# Reshaping a helical minibinder against a Micromonospora DNA-binding protein

Our target is a DNA-binding protein from Micromonospora echinospora. The site we are looking at spans several helices, their neighboring loops and the C-terminal tail, and it mixes nonpolar patches with charged side chains.

Here is the target: MTDTSSAFTPPHPGAERARRDHAALFRVTERHADTEERRRRHGNAYVPEPYEAVSLVLALAVGAAELTPGEEPVDHADLMAALTLVPRVRADVDTLEAGLLSLARDRGMTWQEIAFGLGLGSAQAARQRFERVSGRTTPAAD

And here is our starting design, a 65-residue minibinder: SVRRRIKQAVVFYFLRRILYRIIFREYFRYLEENGGEPTEEIREIFIDLLLEYQEEIREYALTLD

Predicted structure:
């Protein structure tokens, strides 16, 4: 049934975004993470930092990662620790976003191009987003 | 400037990641050499070290142009 329908249905707007996301992931992966040496450089080893800790607690709690022999299950205090770290993770993402946007501008990317990359509807929206995330980004308060 | 503040924050972020890796490596090495069992006293010492070094890398990041 859906075969015939999909042959004559225009693509959903979200389908194009998903395809672009996949293409972006393939570009970075093929250029910078295509070998074990490059992958070890940036991401295959556990780093004990807030994102990894939050991700690990959640993965173990829902069964997406298996407990090792002798490892205790996620308990109440583990959940509290993960919740404690969530604002730190959010601030870290803001910092990375601010850094990427600043770098993009330094290298000549227009606000219209940035809006396209961020999925925003206009160049003005992209500039406003940069101003908001930049306003939350300071090492003095962290 | 906004550009300088963002650069400082980004550098601080990456230095914190390096610091986490070093501190936890030393913590687990210490535990292994001393019977393998964590105690609250030793944990608190390493937490204090992490806090202290984090302030040092913050001060360094704030010096960047």
């Amino acid at each position: 049934m859906t075969d015939t329908s999909s042959a004559f249905t225009p693509p959903h707007p979200g389908a194009e975004r998903a395809r672009r996301d996949h293409a972006a992931l393939f570009r970075v992966t093929e250029r910078h993470a295509d070998t074990e040496e490059r992958r070890r450089r940036h991401g295959n080893a556990y780093v004990p930092e807030p994102y990894e800790a939050v991700s690990l607690v959640l993965a173990l709690a829902v069964g997406a990662a298996e407990l090792t022999p002798g490892e205790e299950p996620v308990d109440h205090a583990d959940l509290m620790a993960a919740l404690t770290l969530v604002p730190r993770v959010r601030a870290d993402v803001d910092t990375l976003e601010a850094g990427l946007l600043s770098l993009a501008r330094d290298r000549g990317m227009t606000w219209q191009e940035i809006a396209f990359g961020l999925g925003l509807g206009s160049a003005q929206a992209a500039r406003q987003r940069f101003e908001r995330v930049s306003g939350r980004t300071t090492p003095a308060a962290d | 400037s906004v550009r300088r503040r963002i650069k400082q924050a980004v550098v601080f972020y990456f230095l914190r990641r390096i610091l986490y890796r070093i501190i936890f490596r030393e913590y687990f090495r210490y535990l292994e050499e001393n019977g393998g069992e964590p105690t609250e006293e030793i944990r608190e010492i390493f937490i204090d070290l992490l806090l202290e070094y984090q302030e040092e890398i913050r001060e360094y990041a704030l010096t960047l142009d």

Every structure and every change in binding we discuss is computed, not measured. Each variant makes one replacement in the best design so far, which we call the incumbent.

## 1. Arg21→Glu

Carrying Arg21→Glu, the binder is predicted to bind worse than the incumbent. Arg21, on the binder's first helix, only grazes the target's Val47 and Pro48. A negative charge may be unwelcome near the target's Glu49, but this variant cannot be placed reliably, so that remains a guess.

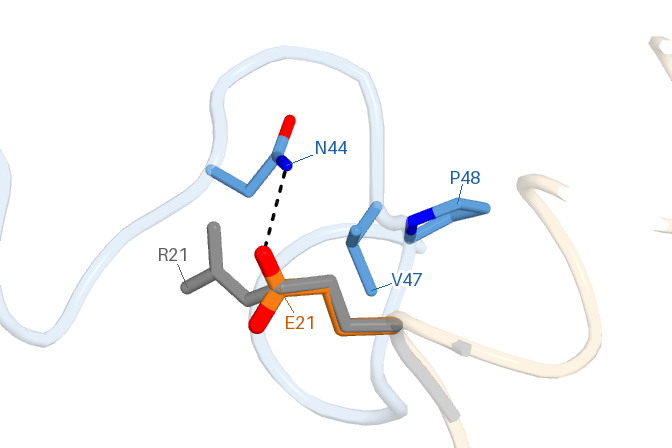
Arg21→Glu, with the old side chain gray, the new one orange, and target residues Asn44, Val47 and Pro48 blue. In every panel, a dashed line is a polar contact in that particular model; the text counts only contacts that most of the models share.

## 2. Leu50→Ala

The Leu50→Ala variant's predicted affinity for the target rises sharply. On the second helix, leucine has no stable partner, whereas alanine rests against the target's His22. The binder's Tyr20 also reaches His22, and its Arg17 and Arg21 settle against target Glu49 and Tyr46, although its Phe24 leaves Pro48. The smaller side chain probably lets the whole binder seat differently. This becomes our incumbent.

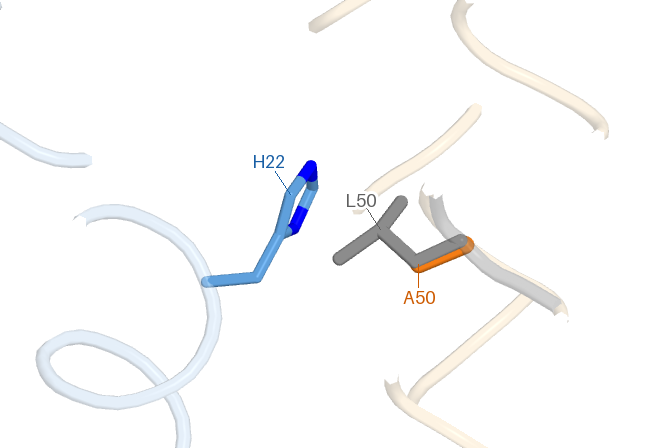
Leu50→Ala beside target His22, with the old binder laid onto the new pose.

## 3. Arg21→Thr

Once Arg21→Thr is present, the binder's hold is expected to loosen greatly. In our new incumbent, Arg21 lies against the target's Tyr46 and forms a salt bridge with its Glu49. Short, neutral threonine does neither and merely brushes target Val47. This loop seems to reward both reach and positive charge.

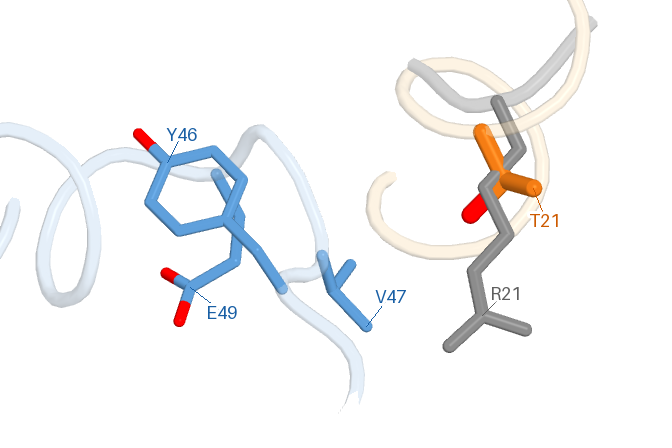
Arg21→Thr with target Tyr46, Val47 and Glu49.

## 4. Phe12→Tyr

With Phe12→Tyr, computed binding comes out weaker than the incumbent's. On the first helix, Phe12 touches Pro139 and Asp142 in the target's tail. Tyrosine keeps only Pro139, and the binder's Arg58 loses hydrogen bonds to target His12 and Asp142. The added hydroxyl may disturb how the tail lies.

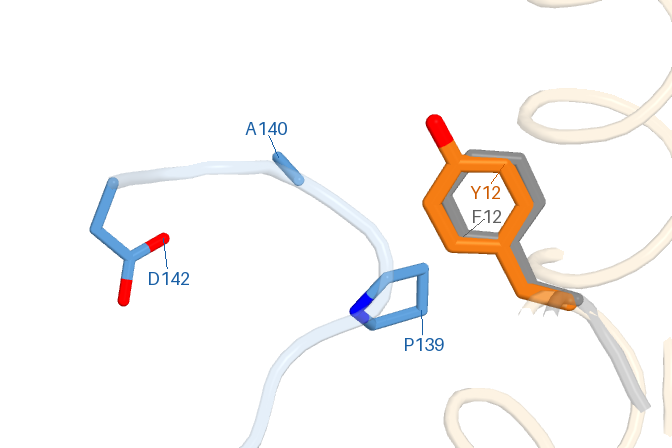
Phe12→Tyr with target Pro139, Ala140 and Asp142.

## 5. Tyr13→Trp

Applied to the incumbent, Tyr13→Trp is predicted to disfavor binding. Either ring at this first-helix position sits against the target's Asp92 and Leu96, so the contacts don't explain the loss.

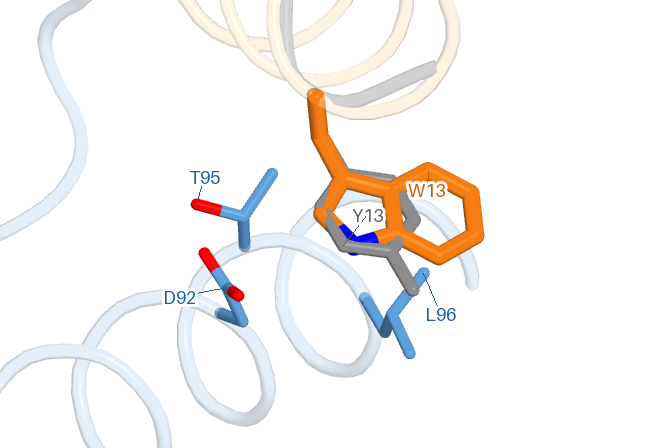
Tyr13→Trp with target Asp92, Thr95 and Leu96.

## 6. Leu51→Tyr

Carrying Leu51→Tyr, the binder binds worse in the model. Leu51, on the second helix, meets the target's Ala18, Arg19 and His22. Tyrosine gives up His22 for Ala15 and a hydrogen bond to the His12 backbone. Meanwhile the binder's Tyr20, Tyr27 and Arg43 lose packing along that same target helix, suggesting that the ring fits at their expense.

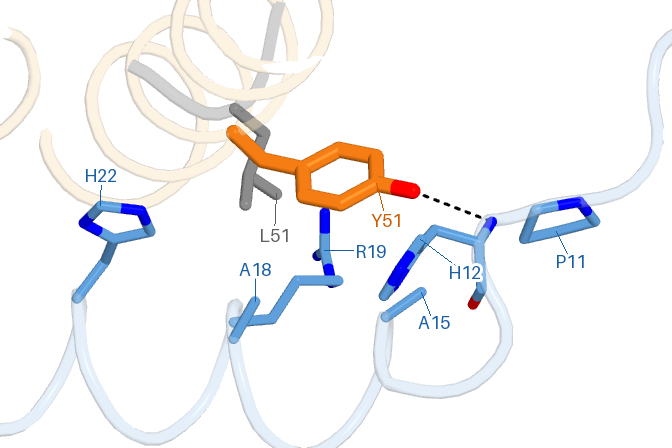
Leu51→Tyr with target His12, Ala15, Ala18, Arg19 and His22.

## 7. Leu49→Lys

The Leu49→Lys variant's predicted affinity increases. Notice that neither side chain at this second-helix position makes lasting contact with the target. Elsewhere, the binder's Arg5 and Leu62 pick up target Pro139 and Ala140, while its Phe12 and Ile23 lose packing against Pro139 and Phe26. Lysine may suit a solvent-facing position better, but any effect appears indirect. We carry Lys49 forward with Ala50.

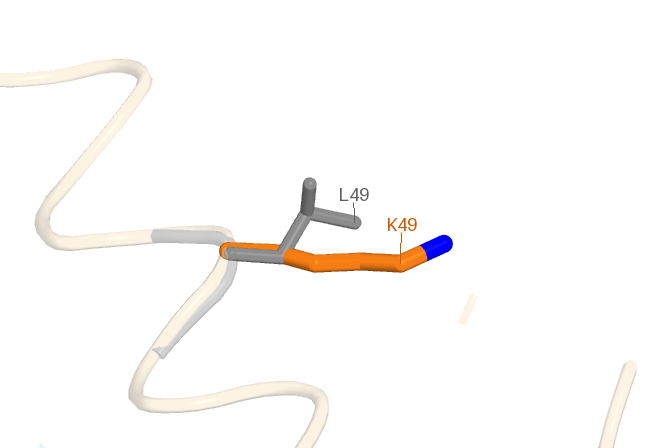
Leu49→Lys, with no target residue near enough to draw.

## 8. Phe12→Trp

With Phe12→Trp in place, the modelled hold loosens greatly. Phenylalanine now touches the target's Asp142, while tryptophan lies on Pro139. The binder's Arg5, Arg58 and Leu62 all lose contacts with the tail. As with tyrosine, enlarging this side chain appears to upset its neighbors' interactions.

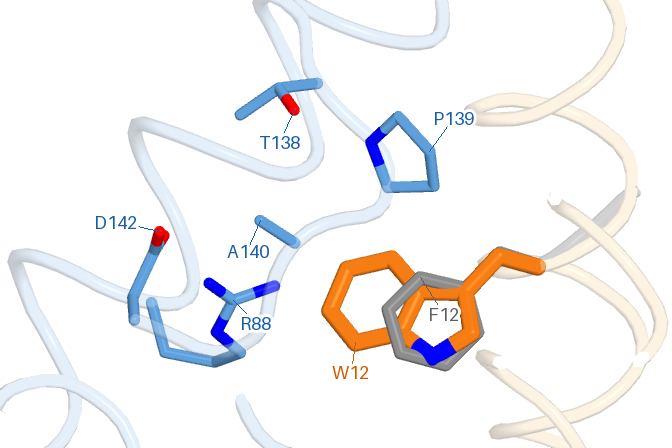
Phe12→Trp with target Arg88, Pro139, Ala140 and Asp142.

## 9. Tyr13→Asp

With Tyr13→Asp, predicted binding comes out weaker. We lose the ring's packing against target Asp92 and Leu96, and we put a negative charge beside Asp92, where repulsion is likely. Since tryptophan also falls short, tyrosine may offer a suitable size as well as neutrality.

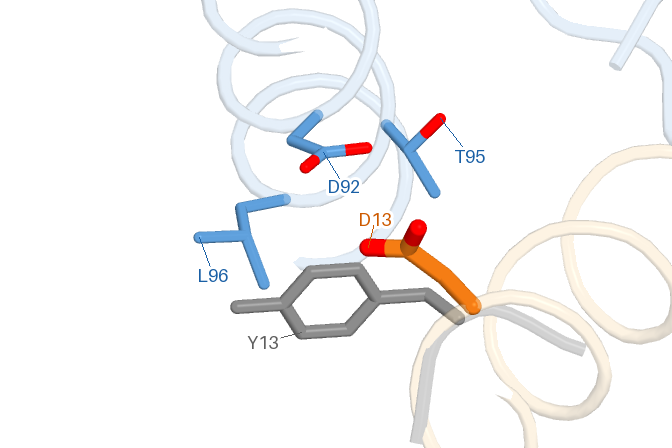
Tyr13→Asp with target Asp92, Thr95 and Leu96.

## 10. Ile6→Phe

Applied to the incumbent, Ile6→Phe disfavors binding in the calculation. Early in the first helix, both side chains nestle among the target's Ala98, Ser102, Phe130 and Ser134. The ring finds no new partner, and the binder's Arg5 and Leu62 lose some tail packing, perhaps because the extra bulk nudges the helix.

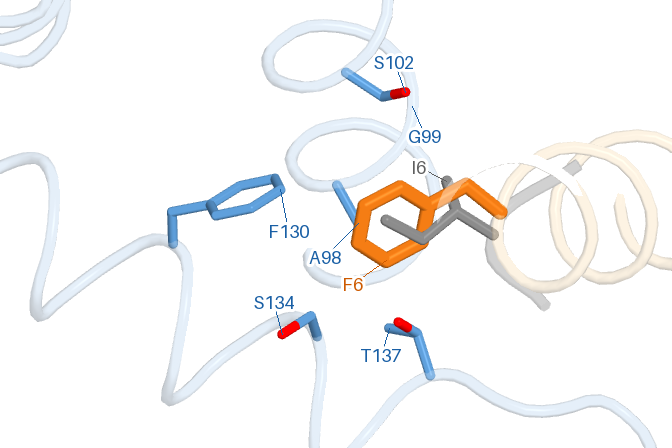
Ile6→Phe among target Ala98, Ser102, Phe130 and Ser134.

## 11. Arg5→Gln

Carrying Arg5→Gln, the binder is predicted to bind much like the incumbent. From the first helix, arginine hydrogen-bonds to the target backbone at Ser134 and Thr137 and lies along Thr138 and Pro139. Glutamine only skims the tail, but new tail contacts from the binder's Ala9, Phe12 and Arg58 may compensate. Arg5 stays.

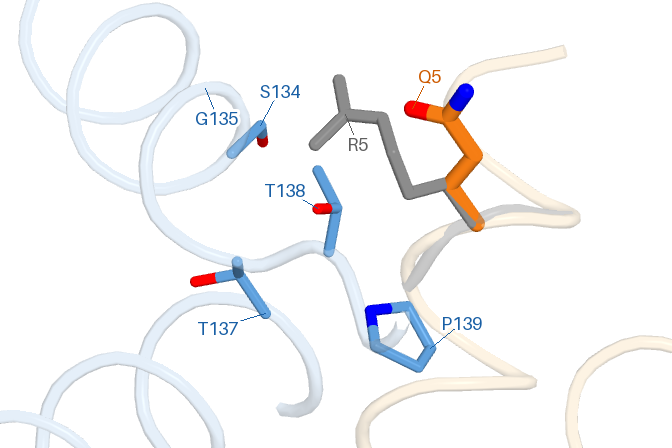
Arg5→Gln with target Ser134, Thr137, Thr138 and Pro139.

## 12. Arg58→Tyr

The Arg58→Tyr variant's computed affinity decreases. From the second helix, Arg58 links the two ends of the target, hydrogen-bonding to His12 and to the backbone of Pro139 and Asp142. Tyrosine leans on Pro139 and Ala140 but makes none of those bonds, which is apparently a poor exchange.

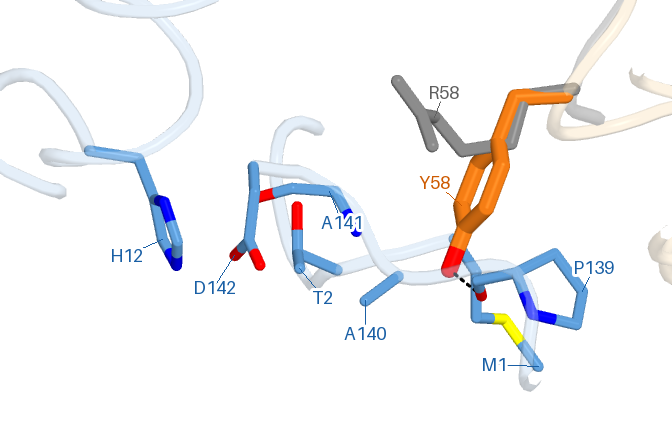
Arg58→Tyr with target His12, Pro139, Ala140 and Asp142.

## 13. Gln54→Met

Once Gln54→Met is present, the hold is predicted to loosen substantially. Gln54, on the second helix, hydrogen-bonds to the target's His22. Methionine is similar in length but lacks the amide, and it hardly reaches that ring. Losing the bond probably matters, though packing also shifts at the target's tail and Glu49.

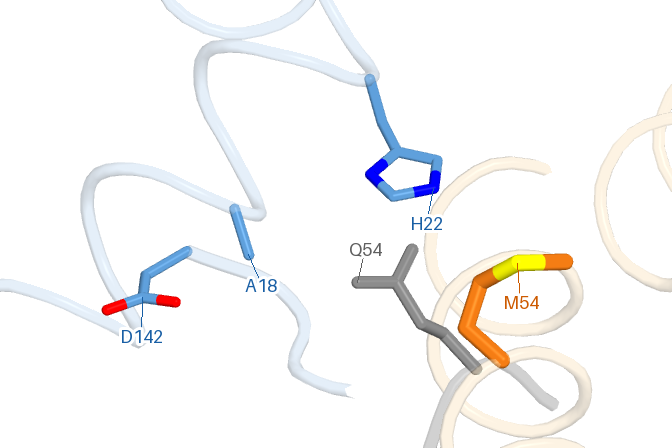
Gln54→Met with target Ala18, His22 and Asp142.

## 14. Ile23→Phe

With Ile23→Phe, modelled binding comes out far weaker. Ile23, on the first helix, just brushes the target's Phe26, and phenylalanine finds no consistent partner. The binder's Ala50 also loses target His22, which its Ile47 now touches. The ring may alter how the binder's own helices fit together.

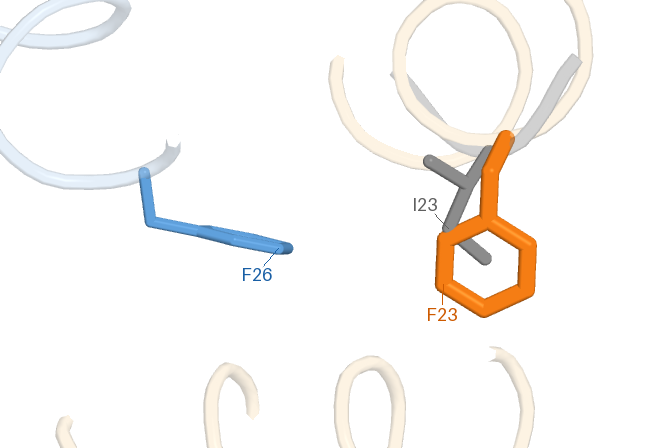
Ile23→Phe near target Phe26.

## 15. Ile47→Asp

Applied to the incumbent, Ile47→Asp is expected to weaken binding. This second-helix isoleucine covers the target's Arg19, Ala23 and Phe26. You might expect aspartate to pair with Arg19, but it makes only glancing contacts. The patch seems to prefer a nonpolar partner.

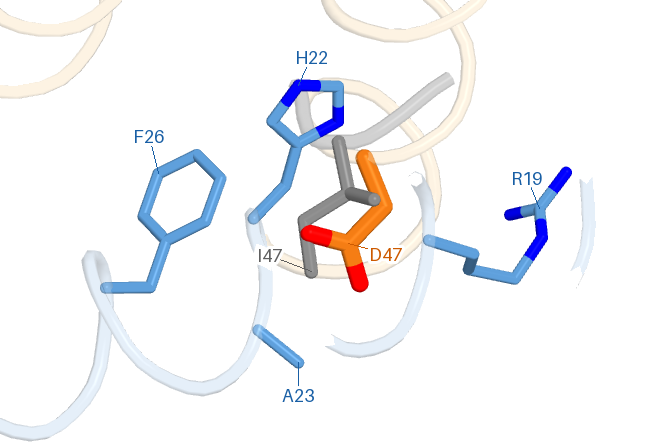
Ile47→Asp with target Arg19, Ala23 and Phe26.

## 16. Tyr27→Arg

Carrying Tyr27→Arg, the binder is computed to bind worse. Late in the first helix, tyrosine lies against target Phe26 and Glu30 and hydrogen-bonds to the latter. Arginine keeps both partners and makes a salt bridge to Glu30. However, the binder's Phe24 loses target Leu25, and its Phe28 loses Thr29 and Asp34, which may outweigh the charge pair.

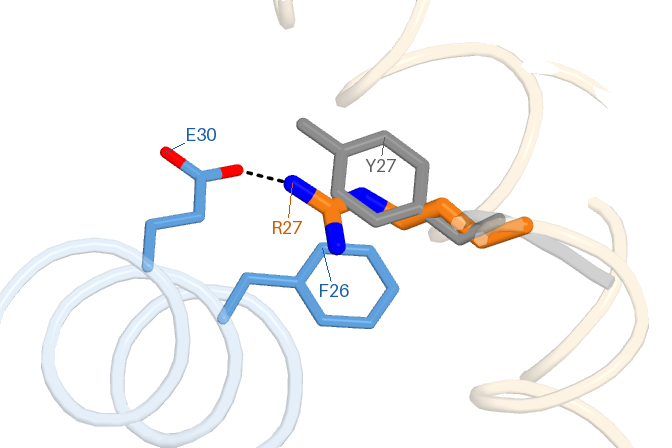
Tyr27→Arg with target Phe26 and Glu30.

## 17. Phe24→Leu

The Phe24→Leu variant's predicted affinity increases. On the first helix, leucine keeps the ring's contacts with target Leu25, Phe26 and Val47, giving up Thr29. The binder's Ile23 now settles on Phe26 and its Phe28 on Glu30, though its Leu51 leaves His22. A smaller nonpolar residue plausibly lets its neighbors approach. Leu24 joins the incumbent.

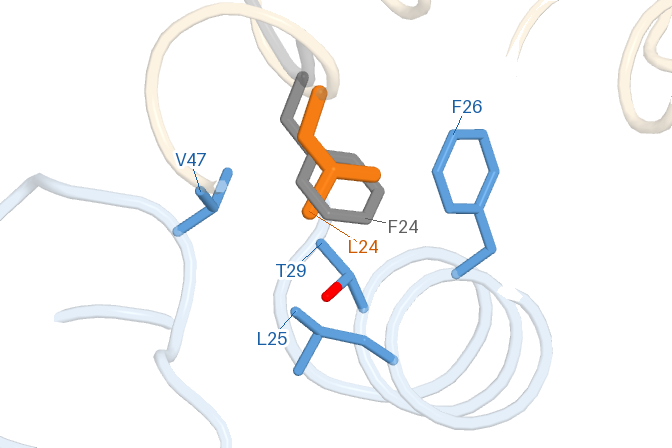
Phe24→Leu with target Leu25, Phe26, Thr29 and Val47.

## 18. Leu51→Trp

With Leu51→Trp in place, the hold is expected to loosen. Tryptophan keeps leucine's contacts with target Ala18 and Arg19 and adds Ala15. Contacts with the tail reshuffle, with losses for the binder's Arg5, Ala9 and Leu62 and gains for its Phe12, Arg16 and Arg58. Recalling tyrosine here, we can infer that large rings fit less comfortably.

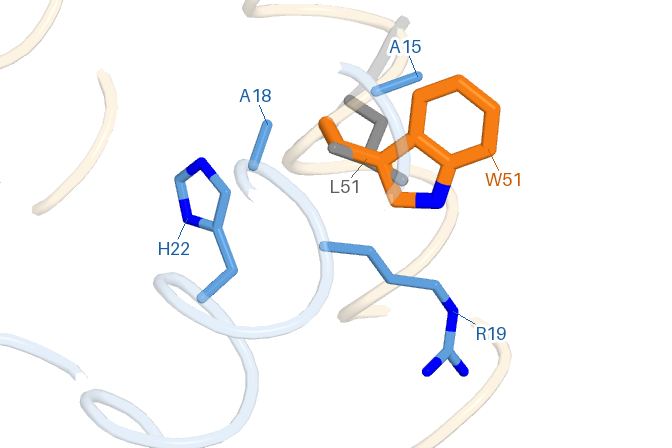
Leu51→Trp with target Ala15, Ala18, Arg19 and His22.

## 19. Ala50→Leu

With Ala50→Leu, predicted binding comes out weaker than the incumbent's. This time the restored leucine does touch target His22, as alanine does. But among other shifts, the binder's Tyr20 loses target Glu49, and its Arg5 and Ala9 lose Pro139. Again, a small residue here seems to help the wider interface settle.

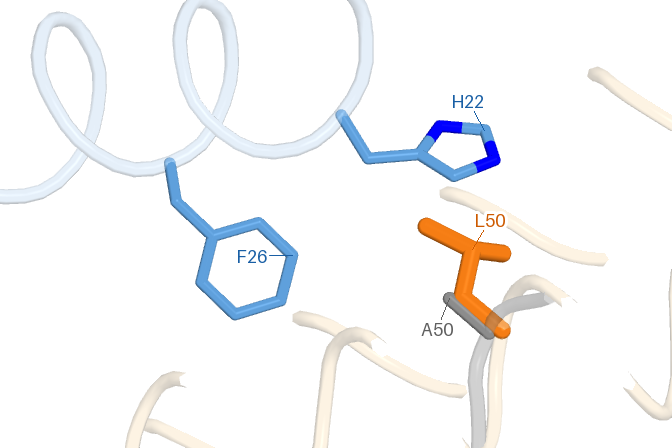
Ala50→Leu with target His22 and Phe26.

## What this target wants from a binder

Our best design combines Leu50→Ala, Leu49→Lys and Phe24→Leu. It is predicted to bind far better than the starting design, and its interface is modelled with confidence.

Here is its sequence: SVRRRIKQAVVFYFLRRILYRIILREYFRYLEENGGEPTEEIREIFIDKALEYQEEIREYALTLD

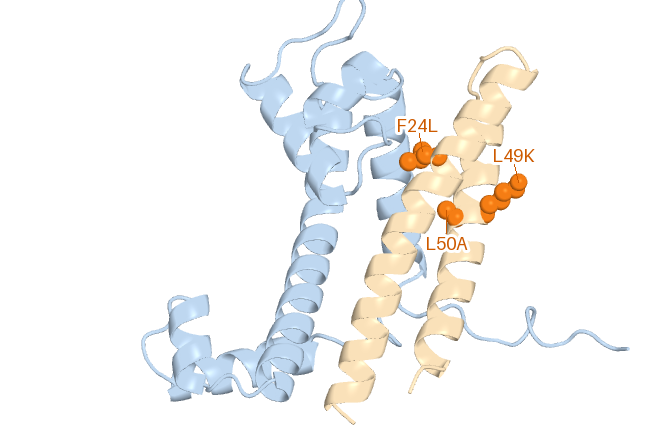
The final complex, with the target pale blue, the binder pale orange, and binder side chains Leu24, Lys49 and Ala50 as orange spheres.

Along the target helix bearing His22 and Phe26, the predictions favor modest nonpolar side chains on the binder: Ile23, Leu24, Ile47, Leu51 and especially the small Ala50. They also favor hydrogen bonds from the binder's Gln54 to target His22 and from its Tyr27 to target Glu30.

Across the rest of the site, they favor the binder's Ile6 beside target Phe130, Tyr13 against target Asp92 and Leu96, and the long, positive Arg21 by the target's Tyr46 loop. The tail is best served by the binder's Phe12 and the hydrogen-bonding Arg58, while position 5 tolerates glutamine. Off the interface, lysine is preferred to leucine at binder position 49.

What should we avoid? The predictions discourage larger aromatic side chains at binder positions 6, 12, 13, 23 and 51, acids at 13, 21 and 47, and giving up the hydrogen bonds at 54 and 58. They favor side chains that leave room for their neighbors, so judge each replacement by what happens across the whole interface.